User: How can a minibinder grip a helical surface where positively charged arginines and a lysine lie among small polar residues, a histidine, a tyrosine and a valine? The target is a winged helix-turn-helix transcriptional regulator from Methanomicrobiales, possibly one domain of it.

Target sequence: MAVPDEVRQAIEEQGGVEALARQLPDAERLRAESRRFHTLSDPIRLSILHLLSAQPLCVCVIKDVLHVPDSKLSYHLSVLQSTGLIRGERQANWIVYHETPFGRQLIRLVQDLSRLDQEGGAVESSSANV

Starting binder: QPSVNELYYVEKESDDYAYIQLELDEDDDEDIEYTEDNVTVKKKGNTLTVEWDGDEYEFELGKGNYSVFVEAFGGDLPIFIAREEQ

The predicted pose of the binder on its target:
């Protein structure tokens, strides 16, 4: 494969292509990372996580805020729970959902990304004016 | 064993992507088949089948209306078949 000399030299300094491949996390870790991002890539699931980042909520409140059908909400709650981002706790006749410690870390990253977009948007806007 | 109103989560090596949401009406007896990428959702009679790249997952439907949710991403296939309340 033809590559620029600088790239070839960098590859050789790293110990060749096989050494570069060993720098990757293993396939199982990459799958877990991908699953988490795909779980987050749905607006309804993101909305649920944002609501729960402020306080635990019962299903009825989540439904009232999001205005989605019961079946759709049940699906998304099930996916979030199955992927370890939320957990349900029975309180009398209600199920109250909490973010897990891991889910809280993930939504914190999403919130941090939003702050970066606000700052990066100002920089990107100045380049668009040139 | 797959069941309605329960998340059925499948994992395997795949690069398929699908986001399928269907509504099944009790009064509609027509067969249904919808495919996105290598994910197919079929309804024939009271049997709902999800096919994914050569594998099949069957769900027996009772009376009533259903909503079907199937996503394929990153080697994951959550399947959820919800029986709607009357």
């Amino acid at each position: 494969m033809a590559v620029p000399d600088e790239v070839r030299q960098a590859i050789e300094e790293q110990g060749g292509v096989e050494a570069l491949a060993r720098q990757l996390p293993d396939a199982e870790r990459l799958r877990a990372e991908s699953r988490r991002f795909h779980t987050l890539s749905d607006p309804i699931r993101l909305s649920i996580l944002h609501l729960l980042s402020a306080q635990p909520l019962c299903v009825c409140v989540i439904k009232d805020v999001l205005h989605v059908p019961d079946s759709k909400l049940s699906y998304h709650l099930s996916v979030l729970q199955s992927t370890g981002l939320i957990r349900g706790e029975r309180q009398a006749n209600w199920i109250v959902y909490h973010e897990t410690p891991f889910g809280r870390q993930l939504i914190r990253l999403v919130q941090d990304l939003s702050r970066l977009d606000q700052e990066g948007g100002a920089v990107e806007s100045s380049s668009a004016n040139v | 064993q797959p069941s309605v109103n329960e998340l059925y989560y499948v994992e395997k090596e795949s690069d398929d992507y699908a986001y399928i949401q269907l509504e099944l009406d009790e009064d509609d007896d027509e067969d249904i088949e919808y495919t996105e990428d290598n994910v197919t959702v079929k309804k024939k009679g009271n049997t709902l089948t999800v096919e994914w790249d050569g594998d099949e997952y069957e769900f027996e439907l009772g009376k009533g209306n259903y909503s079907v949710f199937v996503e394929a991403f990153g080697g994951d296939l959550p399947i959820f078949i919800a029986r709607e309340e009357q």

Model: It has to cover nonpolar surface while giving partners to any charges and hydroxyls it shields from water. All the structures and outcomes here are predicted rather than measured. Each design is built on and compared with the best so far, called the reference.

User: Binder D76 forms salt bridges with target R31 and R35, while P78 only grazes target Y75 and V79. What do D76W and P78F do?

Model: Together they are predicted to stabilize the complex, and this design becomes the reference. W76 lies against target R35 and S82, and F78 against V79 and T83, while binder S14 and D15 pick up target R31. The rings probably bury more surface, though neither substitution can be credited alone.

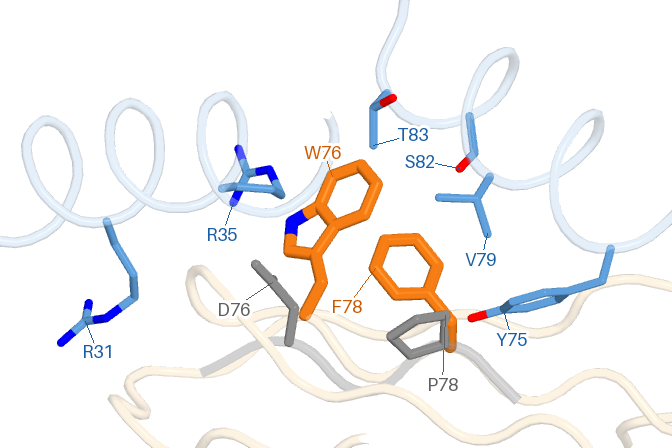
D76W and P78F, with old side chains in gray, new ones in orange, and target R31, R35, Y75, V79, S82 and T83 in blue. Throughout, dashed lines are the polar contacts of just the one model drawn; the description keeps to bonds found in a majority of the models.

User: Binder loop residue G74 makes a backbone hydrogen bond to target R35, and F78 covers target V79 and T83. What about G74V with F78W?

Model: This pair is predicted to destabilize the complex, so the reference stands. V74 lacks that hydrogen bond, and W78 meets target H38 and V79. Valine may restrict the loop, or tryptophan may fit less well.

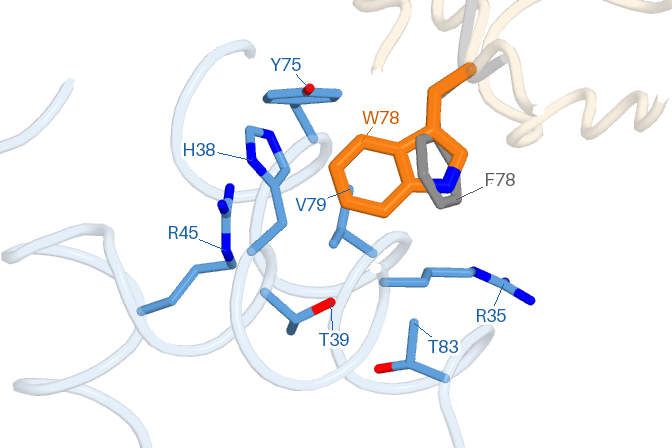
F78W near target H38, Y75, V79 and T83.

User: Y9, on the binder's first strand, rests against target S82. How does Y9R fare?

Model: The prediction is a stabilized complex, and R9 is carried forward. It hydrogen bonds to both the side chain and backbone of target S82, which suggests that a long, flexible donor suits this spot.

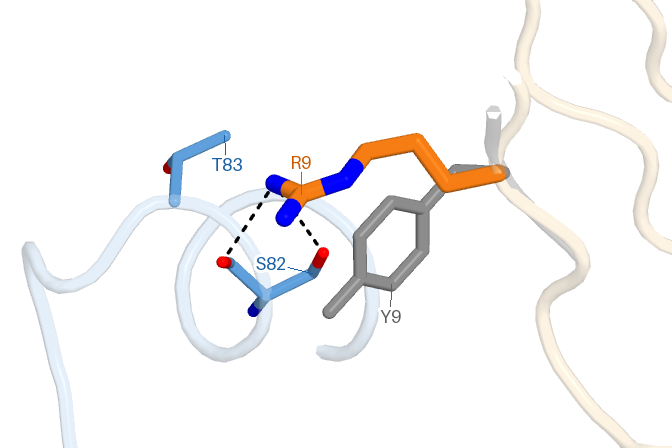
Y9R beside target S82 and T83.

User: Binder W76 now contacts target R35 and T83, and loop residue E84 hydrogen bonds to target S71. What follows from W76D and E84F?

Model: They are predicted to destabilize the complex strongly and are dropped. D76 forms a salt bridge with target R35 but leaves T83, and F84 finds no lasting partner. The new charge pair apparently cannot offset the losses.

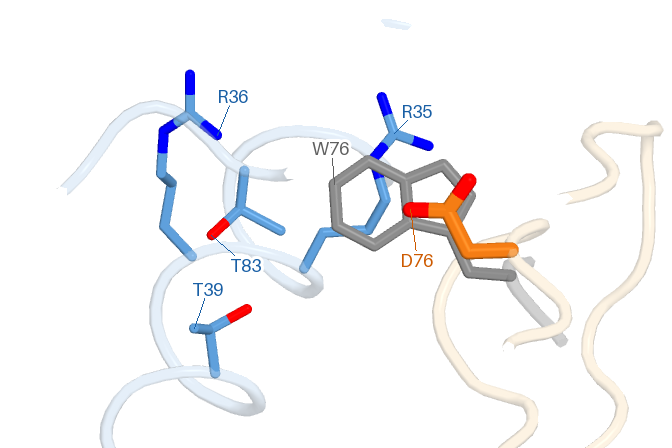
W76D with target R35, R36, T39 and T83.

User: And Y17N with Q21E? Binder Y17 leans on target H38 from a loop, and strand residue Q21 just reaches target K72.

Model: These substitutions are predicted to stabilize the complex, and both join the reference. N17 only brushes target H38, while E21 forms a salt bridge with K72. That charge pairing is a plausible cause, although it is not isolated.

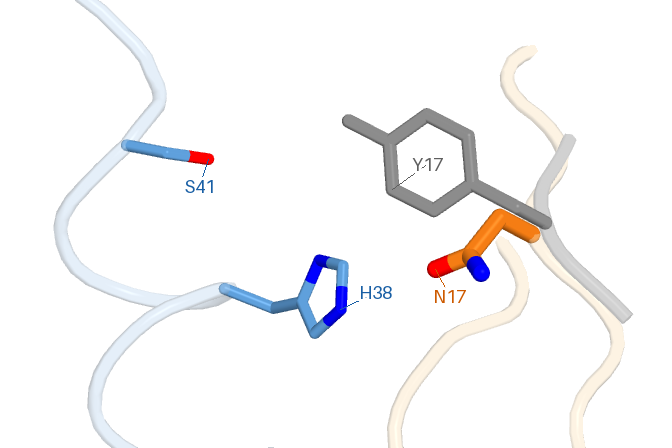
Y17N near target H38 and S41.

User: Binder E11 has a salt bridge to target R35, and A82 sits against target S71. What happens with E11S and A82K?

Model: Destabilization is predicted, so neither is kept. K82 still touches target S71, but S11 has no steady contact. Losing the bridge may be the cost, as may adding lysine near a positive surface.

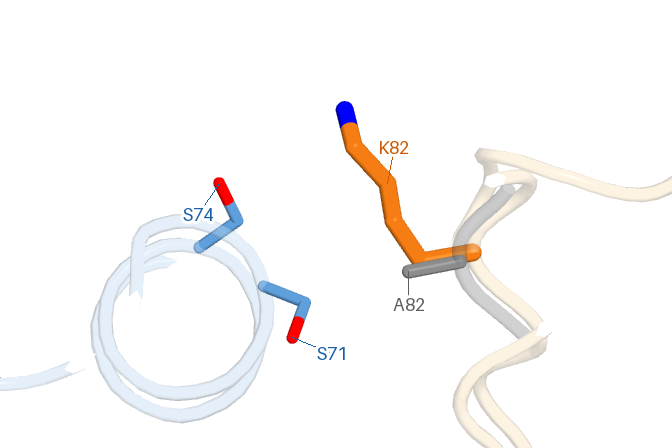
A82K beside target S71 and S74.

User: Binder E71 pairs with target R45 and hydrogen bonds to Y75. On the same strand, F73 covers target R35, H38 and T39. What about E71Y and F73T?

Model: They are predicted to destabilize the complex severely, and the reference holds. The binder cannot be placed reliably, so its new contacts are unknown. Removing a salt bridge and a neighboring ring together may undermine the interface.

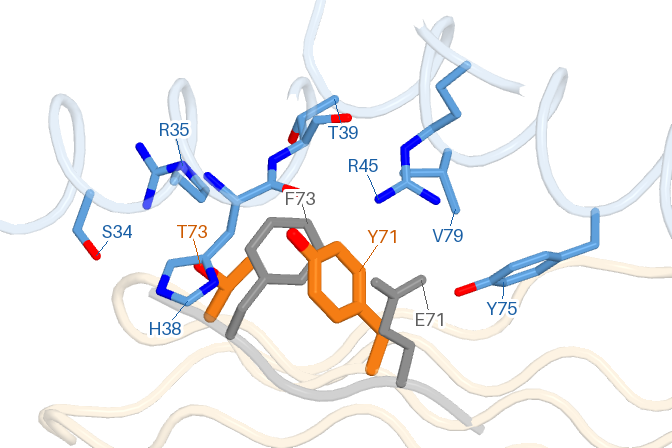
E71Y and F73T with target R35, H38, T39, R45 and Y75.

User: Binder E13 lies in a loop against target R31. Does E13Q matter?

Model: Predicted stability is essentially unchanged, and E13 stays. Q13 skims target E28 and R31, so the charge here seems to contribute little.

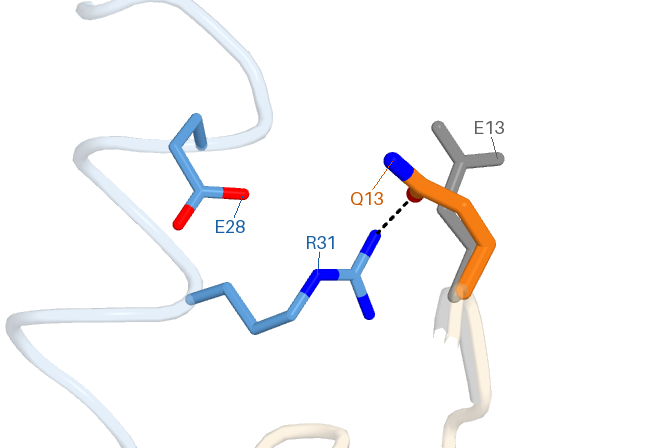
E13Q near target E28 and R31.

User: What of E21R and F73L? Binder E21 pairs with target K72, and F73 spans target R35, H38 and T39.

Model: The complex is predicted to be destabilized, and the design is set aside. R21 puts a positive charge beside target K72, L73 misses T39, and binder E11 loses its salt bridge. Repulsion and reduced packing could both contribute.

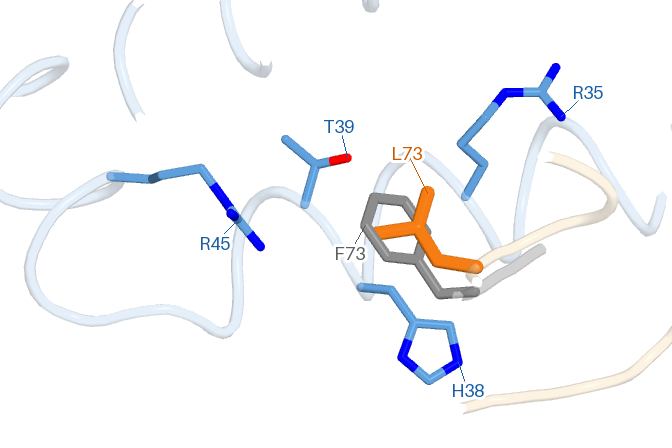
F73L with target R35, H38, T39 and R45.

User: Binder F69 nestles against target S71, K72 and Y75. How does F69L do alongside F73Y, at the ring covering target R35, H38 and T39?

Model: That combination is predicted to destabilize the complex and is not adopted. L69 retains only target Y75, while Y73 keeps its contacts and adds a hydrogen bond to T39. Leucine's smaller surface may be responsible, though burying a hydroxyl can also cost energy.

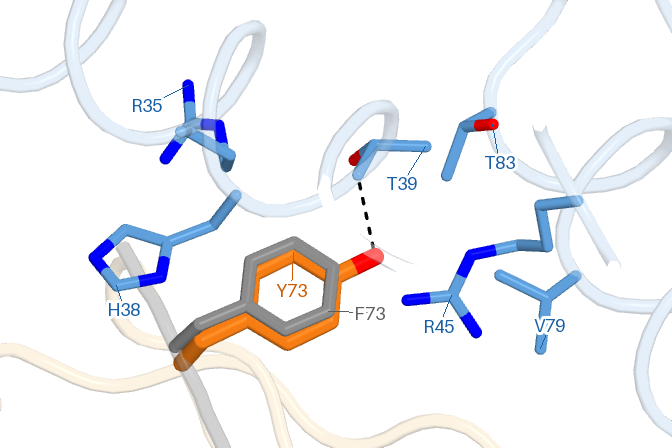
F73Y among target R35, H38, T39 and R45.

User: Binder R9 hydrogen bonds to target S82, and strand residue F80 lies over target S74 and Y75. What do R9D and F80V give?

Model: A large destabilization is predicted, leaving the reference as it is. D9 still bonds to target S82 but loses its backbone, and V80 reaches only Y75. Binder L7 and F78 also lose contact with target Y75, suggesting that the surrounding packing loosens.

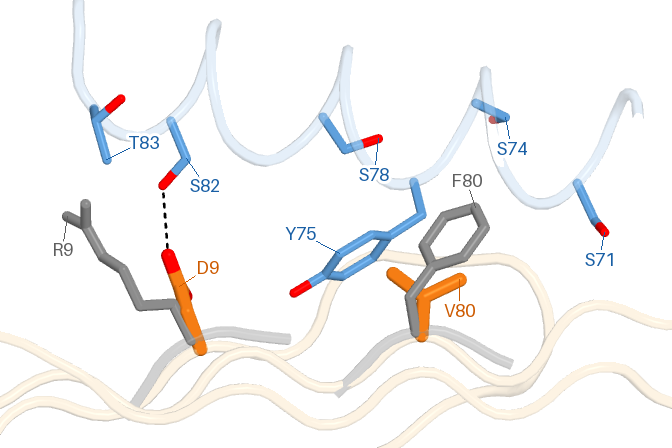
R9D and F80V with target S74, Y75, S78 and S82.

User: In the binder's loops, D15 now has no steady partner, while E84 bonds to target S71. What about D15M and E84Q?

Model: They are predicted to destabilize the complex, so both are discarded. M15 remains unengaged, and Q84 hardly reaches target S71. The lost hydrogen bond may matter, as may removing negative charge opposite a positive site.

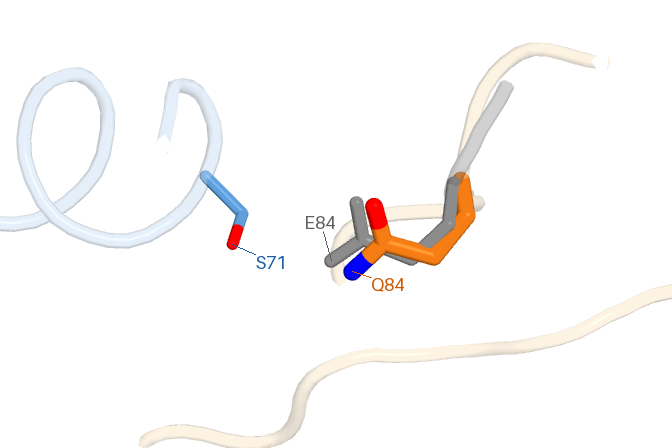
E84Q beside target S71.

User: Binder loop residue L7 touches target Y75, S78 and V79. What does L7E do?

Model: On its own it is predicted to destabilize the complex, and leucine stays. E7 hydrogen bonds to target S78 but gives up the packing, and binder R9 loses its bonds to target S82. A carboxylate probably suits this partly nonpolar patch poorly.

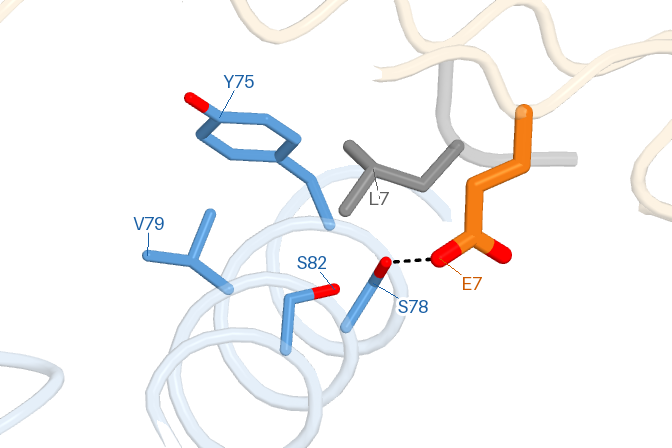
L7E with target Y75, S78, V79 and S82.

User: Binder R9 bonds to target S82, and E71 to target R45 and Y75. How do R9I and E71D compare?

Model: The prediction is a destabilized complex, so the reference remains. I9 barely meets target S82, and D71 hydrogen bonds to H38 and Y75 without bridging to R45. Binder L7 also loses its packing. Isoleucine's side chain cannot donate hydrogen bonds, and aspartate may be too short.

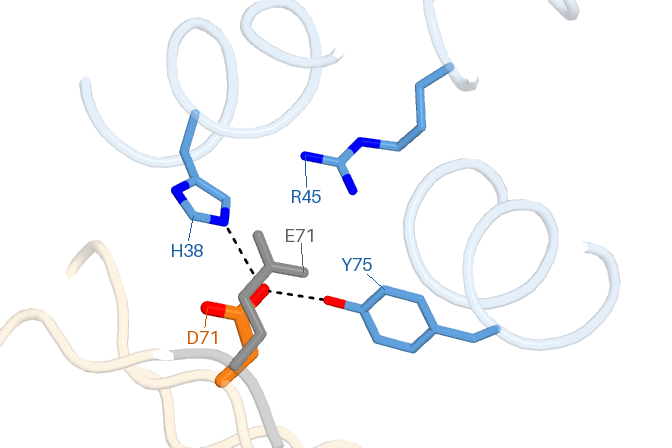
E71D near target H38, R45 and Y75.

User: And L7Y with A82E? Binder L7 rests on target Y75, S78 and V79, and A82 on target S71.

Model: These are predicted to destabilize the complex greatly and are not retained. The binder adopts a different pose, in which neither new residue makes steady contact. Larger side chains may not fit the original arrangement, but the contacts do not reveal the cause.

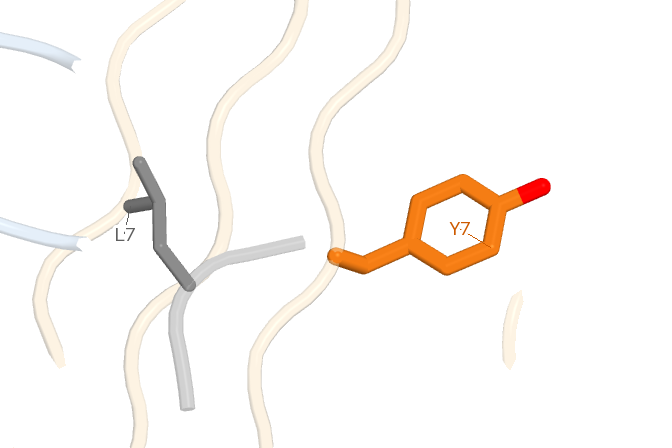
L7Y, with the reference binder overlaid on this design.

User: Binder E71 engages target R45 and Y75, and G74 has its backbone bond to target R35. What comes of E71F and G74K?

Model: Strong destabilization is predicted, and neither is carried forward. No trustworthy pose emerges from which to read contacts. As with E71Y, a ring replaces the partner of target R45, a likely liability, although losing glycine could also distort the loop.

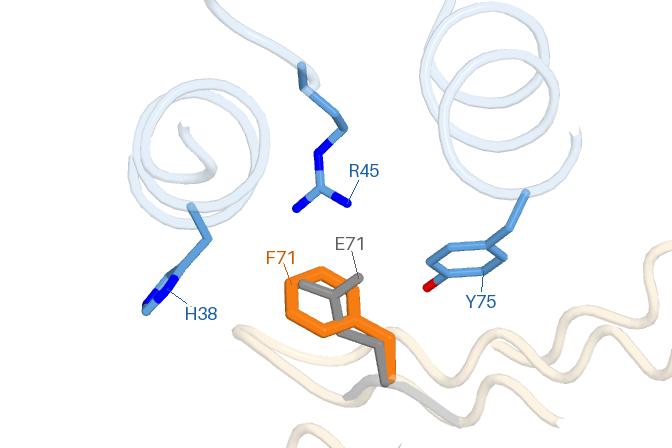
E71F overlaid on the reference pose, with target H38, R45 and Y75.

User: Binder F69 contacts target S71, K72 and Y75, and F78 now contacts target Y75 and V79. What about F69Y and F78L?

Model: The pair is predicted to destabilize the complex, so both phenylalanines stay. Y69 keeps its packing and adds hydrogen bonds to target S71 and the K72 backbone, while L78 touches only V79. The added bonds may not make up for the missing ring.

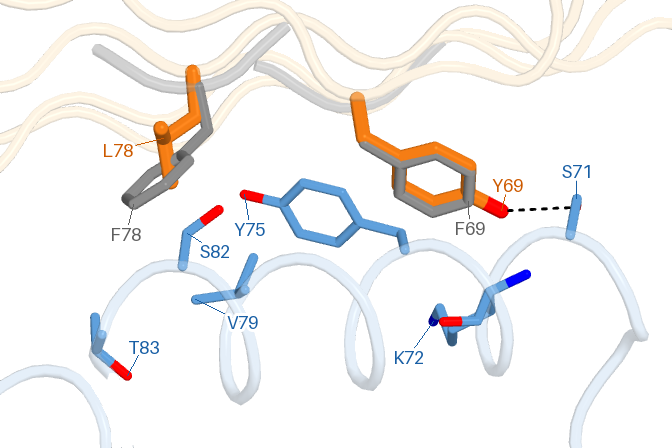
F69Y and F78L with target S71, K72, Y75 and V79.

User: Binder F73 lies across target R35, H38 and T39, and E84 bonds to target S71. How do F73H and E84K fare?

Model: They are predicted to destabilize the complex and are left out. H73 contacts target H38 and hydrogen bonds to T39 but loses R35, and K84 has no stable partner. The smaller ring, the reversed charge or both may be responsible.

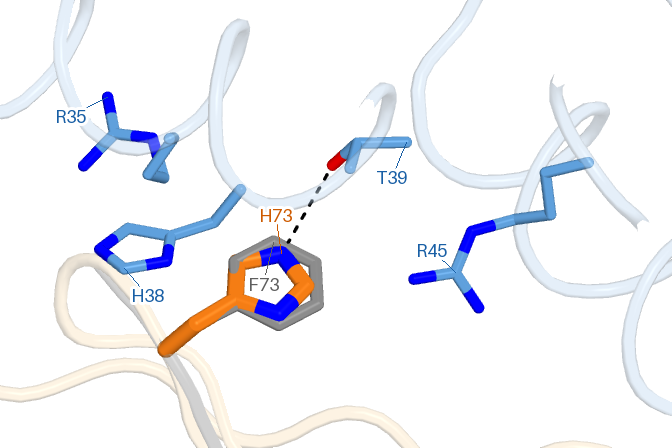
F73H near target R35, H38, T39 and R45.

User: Which design is best overall?

Model: It is the one carrying Y9R, Y17N, Q21E, D76W and P78F. Together these are predicted to stabilize the complex greatly relative to the start, and the interface is modelled with confidence.

Final binder: QPSVNELYRVEKESDDNAYIELELDEDDDEDIEYTEDNVTVKKKGNTLTVEWDGDEYEFELGKGNYSVFVEAFGGWLFIFIAREEQ

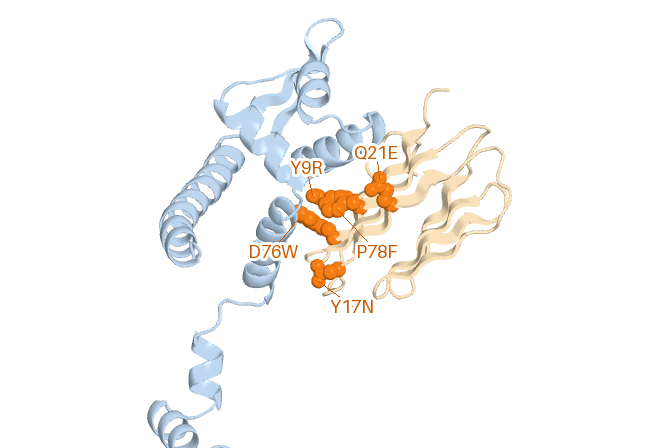
The final complex, with the target in pale blue, the binder in pale orange and side chains that differ from the start as orange spheres.

User: What does this target want from a binder?

Model: The predictions favor nonpolar packing supported by complementary charges. On the binder, leucine at 7 and phenylalanines at 69, 78 and 80 surround target Y75 and its neighbors. Phenylalanine at 73 covers target R35, H38 and T39, and tryptophan at 76 spans R35 and T83. Binder glutamates at 11, 21 and 71 pair with target R35, K72 and R45, respectively. Binder R9, G74 and E84 supply hydrogen bonds to target S82, R35 and S71.

The predictions disfavor a carboxylate at binder position 7. They also argue against shrinking the aromatic residues, replacing E71 with a ring or a shorter acid, enlarging binder G74 or A82, and facing target K72 with a positive charge, though these lessons come from paired substitutions and are less certain individually. At this site, an added hydrogen bond does not appear to repay lost packing.